Q: This site on curlin from Hyphomicrobiales mixes aromatic side chains with lysines and arginines, so a binder has to cover greasy rings while accommodating positive charge. How does a nanobody manage both?

The target: MTSRITNTMMAALAAALIASTALPDPASAGGSVSFSHTPSSDRSVRALRAGLQFYSLYKGLKNGANIRQRGWNNAAGIAQYGSGNQGIIRQKGSGHSATLRQTGKENAYGIFQFGKNTSANVSQYGNGQAGTTFQFGW

The starting nanobody: EVQLQESGGGLVQAGGSLRLSCAASGSLASFDFAGWYRQAPGKQREVVAVIDIGGIPYYVDSVKGRFTISRDNAKNTVYLQMNSLKPEDTAVYYCNVEFDTDDKPGEWGKGTLVTVSS

Predicted complex (target, then binder):
Amino acid sequence: MTSRITNTMMAALAAALIASTALPDPASAGGSVSFSHTPSSDRSVRALRAGLQFYSLYKGLKNGANIRQRGWNNAAGIAQYGSGNQGIIRQKGSGHSATLRQTGKENAYGIFQFGKNTSANVSQYGNGQAGTTFQFGW
Amino acid sequence: EVQLQESGGGLVQAGGSLRLSCAASGSLASFDFAGWYRQAPGKQREVVAVIDIGGIPYYVDSVKGRFTISRDNAKNTVYLQMNSLKPEDTAVYYCNVEFDTDDKPGEWGKGTLVTVSS
């Protein structure tokens, strides 16, 4: 971790777009599951924010907006407006689509997509909020 | 290579309890995300519970308050404690894990049968 990278991102889009071809998400065979956790108590929010920070350190991710893609036909974007926001999108597999918009200060969100053909669009508006979305498709 | 071993299924009377285990073995067995799924005869596979790397559990509504998912990272094992079992819980239960490396696809277990008699 180095403080020299702290100028990651004020009003700028912190987009790490991967040149992938997105597949359509029609009614396909198989199944999927999606869970979101957006705590409301101050204690639970601080715990989740700390957990996302530890996850970032564990995976070697930089502060700000981080997109990590493995596989094919995955598409992701993070837009951050304000300061101190932490956005994580991890896609593993194929055909995933995710967007994350964070407006305000000190918000944190992680979107984690595995398997096939999941889709998530998340917006945070406010300060000091935290959340995660986990998706698995088969 | 990683192998998944489910255990703990069996026959139990309604109101009873079972504990399922899913252990990953092999050199790259640590996981970021794991879950239990079930498939009853004539039905599609459905989610039961999942647990993330931070230990936050998620449950389908039909099992909330009765089932508890947990993980033991030292043993690379995920558990499903099933209490107050109902005949409707009868199914083959599968685990699925997503490993903490990006170079390896997730794995399904072979399944363990749970039968709940009335």

A: Initially, its framework and CDR loops lie against the rings, while acidic residues in CDR1 and CDR3 meet the charges. All structures and effects on binding here are computed, not measured. Numbering is sequential along each chain, and each step alters the best design so far.

Q: What do V50T and I53V do in CDR2?

A: The predicted effect is negative, so both are dropped. V50 touches target F35, and I53 touches target Y55 and Y58. Added polarity and reduced bulk may weaken that packing, but the variant has no reliable pose.

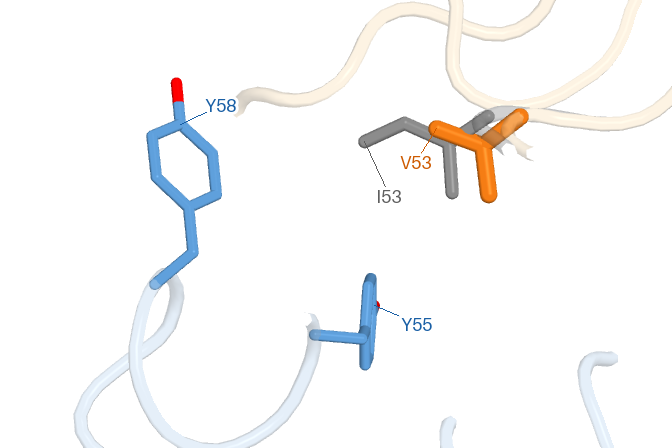
I53V near target Y55 and Y58, with the old side chain gray, the new one orange and target residues blue. These views use one predicted model apiece and draw its polar contacts as dashes; the discussion ignores those that don't recur across predictions.

Q: And F33L in CDR1 with D100A in CDR3?

A: Predicted binding is much stronger, and both carry forward. L33 keeps target F114 and F134 and adds F35. A100 gives up a hydrogen bond to target Y58, but backbone bonding now reaches R90 as well as K59. Leucine may fit better among the rings, though either substitution could be responsible.

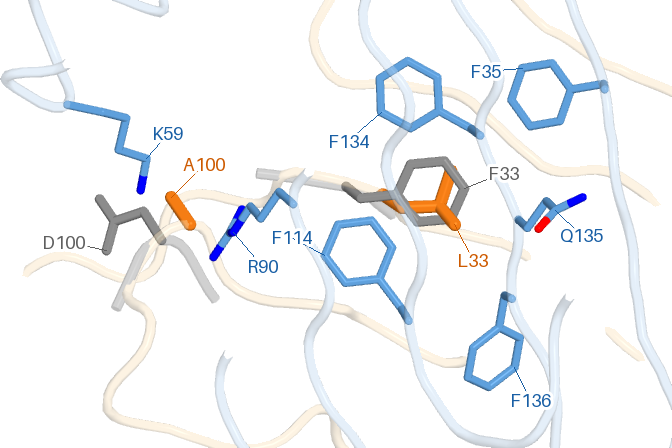
F33L and D100A with target F35, K59, R90, F114 and F134.

Q: What about lengthening a CDR1 acid with D32E?

A: It ranks higher and is kept. D32 pairs with target R90 and touches F114. E32 does both, adds a salt bridge to target K59, and packs against and hydrogen-bonds to Y55. The extra methylene probably brings the target's helix within reach.

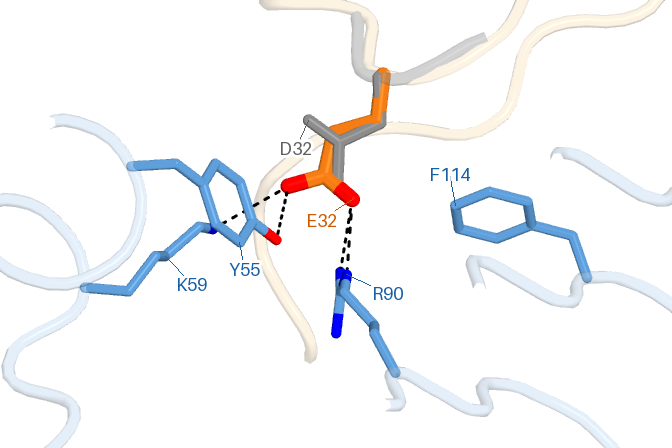
D32E with target Y55, K59, R90 and F114.

Q: How do Y58F in CDR2 and E98D in CDR3 fare?

A: They rank far lower and are discarded. Binder Y58 rests on target V33 and F35, and E98 on target F114 and F136. One loses a hydroxyl and the other some reach, but without a dependable pose the cause stays open.

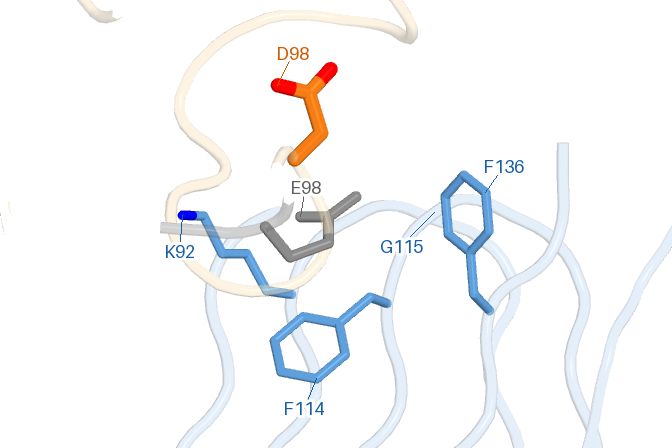
E98D laid onto the earlier pose, near target K92, F114 and F136.

Q: What happens with L33P?

A: It is predicted to be very damaging, so leucine stays. Proline retains target F114 and F134 but loses F35, and the binder shifts. Its short, backbone-bound ring may reach less far or distort CDR1.

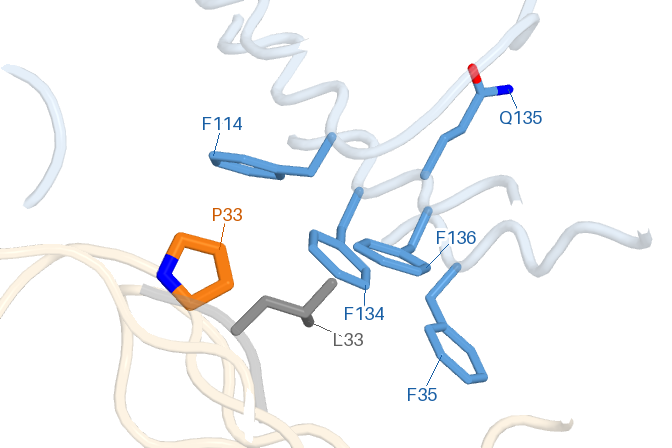
L33P with target F35, F114 and F134.

Q: Suppose E32M comes with D52L in CDR2?

A: Predicted binding is much weaker, and neither is kept. In a shifted pose, M32 lies against target aromatics but forfeits the K59 and R90 salt bridges and the Y55 hydrogen bond. D52 touches target F35 and F134, whereas L52 touches only F134. Greasy contact apparently cannot replace what is lost.

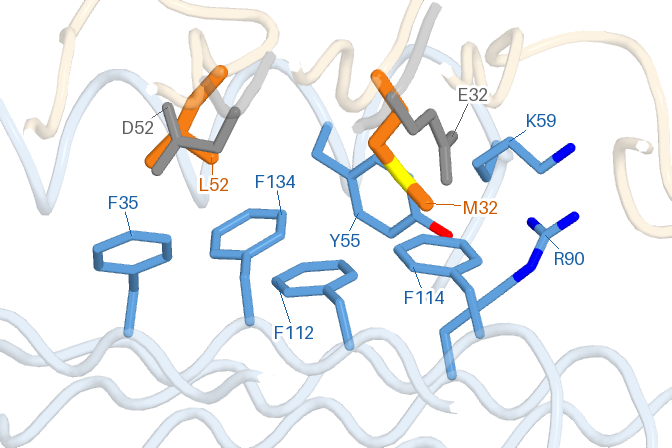
E32M and D52L with target F35, Y55, K59, R90 and F134.

Q: And D52V with D102W in CDR3?

A: This step ranks far lower and is set aside. D102 forms salt bridges with target R68 and R90, which tryptophan cannot make, and valine may disturb position 52's fit against target F35 and F134. No trustworthy pose is available to check either idea.

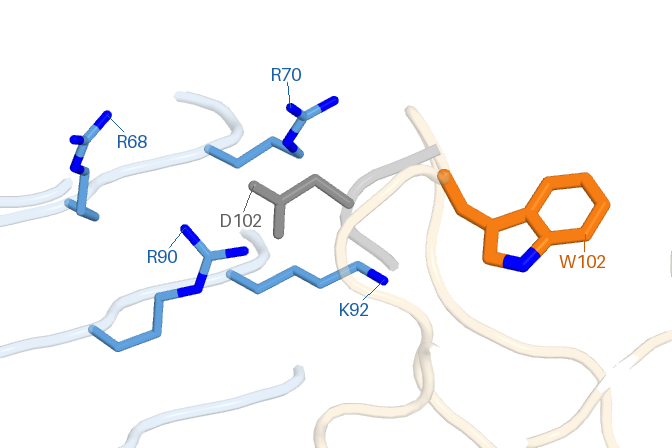
D102W with target R68, R70, R90 and K92.

Q: What do the CDR3 substitutions E98Y and T101D bring?

A: Their predicted effect is strongly negative, so both are dropped. E98 lies against target F114 and F136, and T101 has a backbone hydrogen bond with target K92. Added bulk or relocated charge might unsettle the loop, but the variant cannot be placed with confidence.

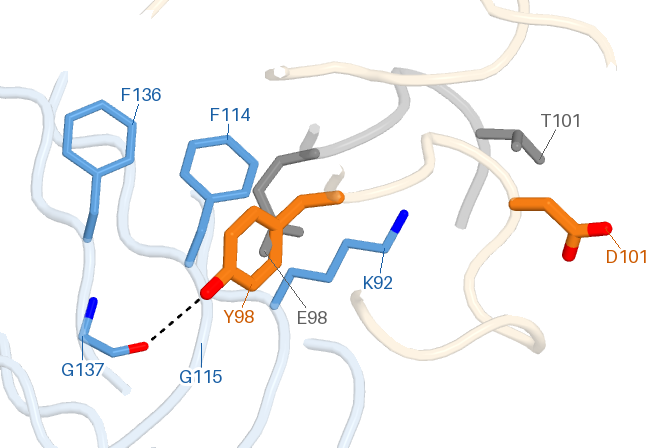
E98Y and T101D with target K92, F114 and F136.

Q: What about D102N alone?

A: Predicted binding is much weaker, so aspartate remains. Asparagine makes a backbone hydrogen bond with target K92 but loses the R68 and R90 salt bridges. Since the size hardly changes, the missing charge is the likely cause.

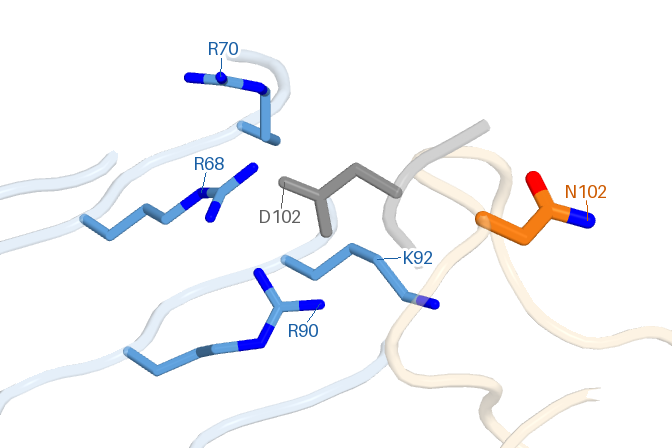
D102N with target R68, R70, R90 and K92.

Q: How does CDR2 respond to I53F and G54L?

A: The pair is predicted to be advantageous and joins the best design so far. I53 only grazes target F134, whereas F53 settles against Y55, F112 and F134. L54 reaches target G51, where glycine has no lasting contact. Both plausibly fill space between the target's helix and strands, though their contributions cannot be separated.

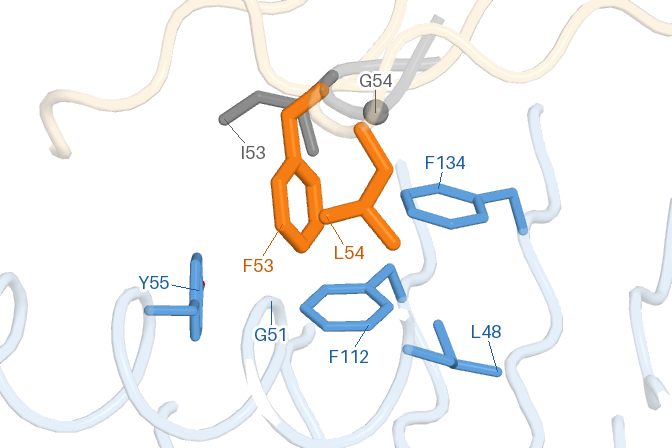
I53F and G54L with target G51, Y55, F112 and F134.

Q: And I56W in CDR2 with D102G?

A: The design ranks far lower and is not kept. W56 touches target H37, as isoleucine does, but G102 loses the packing against target R70 and the R90 salt bridge, and the pose moves. Removing the acid is the likelier cause, given D102N.

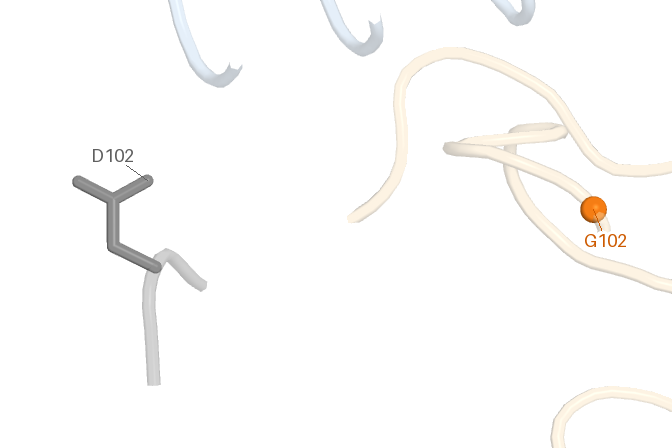
D102G, with the old binder laid onto the new pose and no target residue close enough to draw.

Q: What follows from I56N with its neighbor P57I?

A: The predicted effect is positive, and both carry forward. N56 still lies against target H37 and adds a hydrogen bond, suggesting that an amide suits this polar ring. Neither residue at 57 steadily touches the target, so any contribution there is probably indirect.

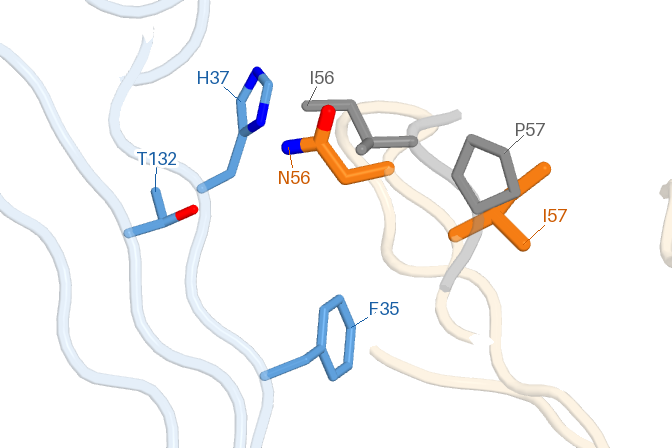
I56N and P57I with target F35, H37 and T132.

Q: How about D52I with D102E?

A: They are predicted to be highly damaging and are dropped. I52 keeps target F35 and F134. E102 keeps the charge, yet trades target R70 and R90 for a backbone hydrogen bond with K92. The acid's length may therefore matter, although I52 could share the blame.

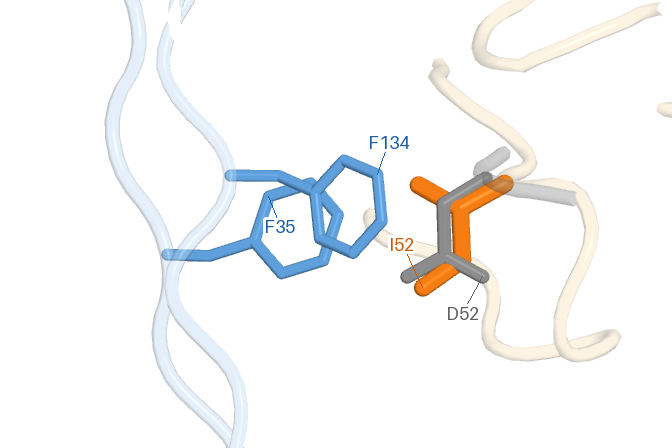
D52I with target F35 and F134.

Q: What does E98L do by itself?

A: Predicted binding is weaker, so glutamate stays. Leucine adds target F136 to the existing F114 contact, but binder E32 loses its bonds to target Y55 and K59 and pairs with K92. Removing one acid may redirect another.

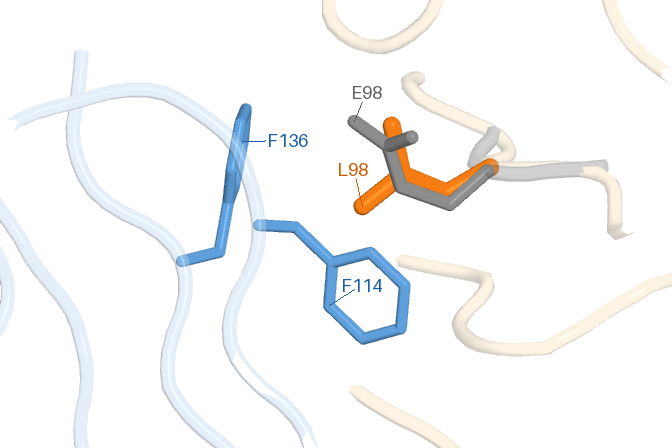
E98L near target F114 and F136, with the old binder laid onto the new pose.

Q: And L54E with N96T in CDR3?

A: The predicted effect is strongly negative, and neither is retained. L54 touches target G51, and N96 touches target F136. Charge may suit the first spot poorly, or branching the second, but no reliable pose distinguishes these explanations.

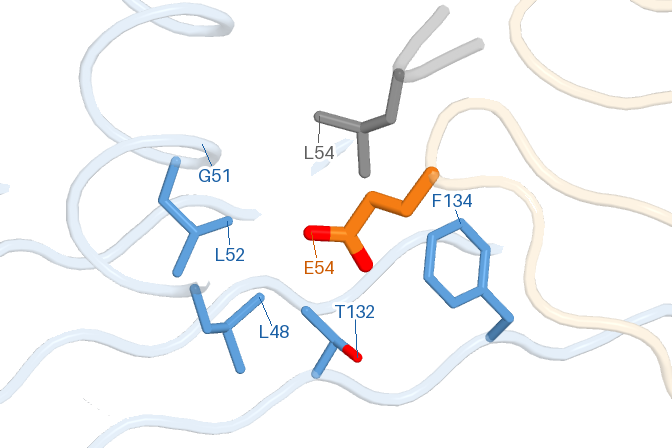
L54E with target L48, G51, L52 and F134.

Q: What about L33Y together with E98W?

A: This step ranks far lower and is discarded. Y33 exchanges target F134 for F136, while W98 spreads from target F114 onto K92, G115 and F136. Meanwhile, binder E32 loses its salt bridge to target K59, and binder K104 its backbone bond with K92. The large rings may displace these polar interactions.

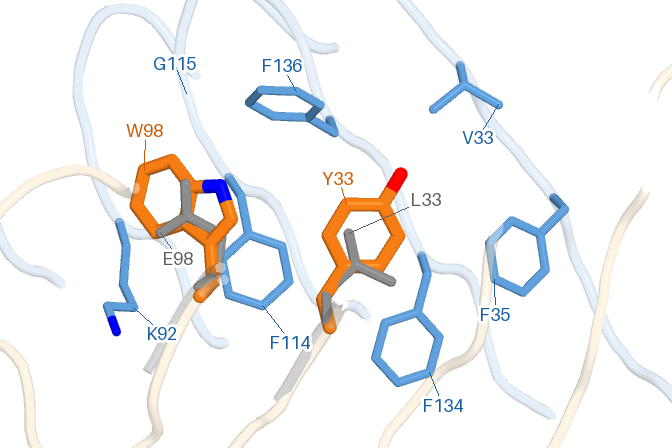
L33Y and E98W with target F35, K92, F114, F134 and F136.

Q: Which design is best overall?

A: The one carrying D32E, F33L, I53F, G54L, I56N, P57I and D100A. It ranks far higher than the start, and its interface is predicted with confidence.

Its sequence: EVQLQESGGGLVQAGGSLRLSCAASGSLASFELAGWYRQAPGKQREVVAVIDFLGNIYYVDSVKGRFTISRDNAKNTVYLQMNSLKPEDTAVYYCNVEFATDDKPGEWGKGTLVTVSS

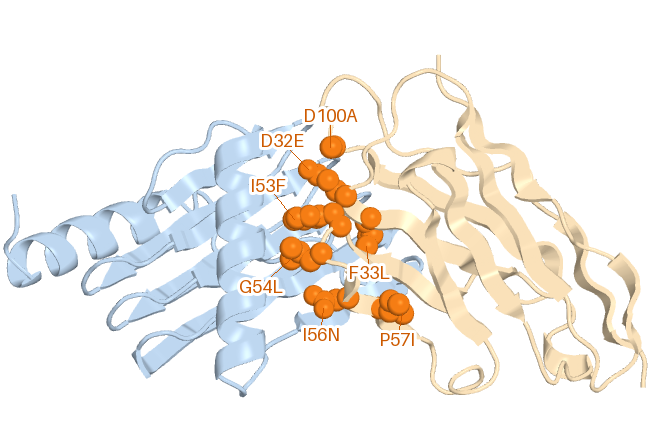
The whole final complex, with the target pale blue, the binder pale orange and substituted side chains as orange spheres.

Q: So what does this target want from a binder?

A: The predictions favor fitted hydrophobic cover bordered by precisely placed acids. Binder L33 covers target F35, F114 and F134, binder F53 meets target Y55, F112 and F134, and binder L54 reaches target G51. Framework Y37 and W108, never varied, cover target F136 and W138.

Among polar contacts, they favor glutamate at 32 for target Y55, K59 and R90, aspartate at 102 for target R90, and asparagine at 56 for target H37, alongside backbone hydrogen bonds between CDR3 and target K92.

Single substitutions argue against proline at 33, leucine at 98 and a neutral amide at 102. Hydrophobic replacements for binder D52 and large rings at 98 also look unfavorable, though that evidence comes only from paired substitutions.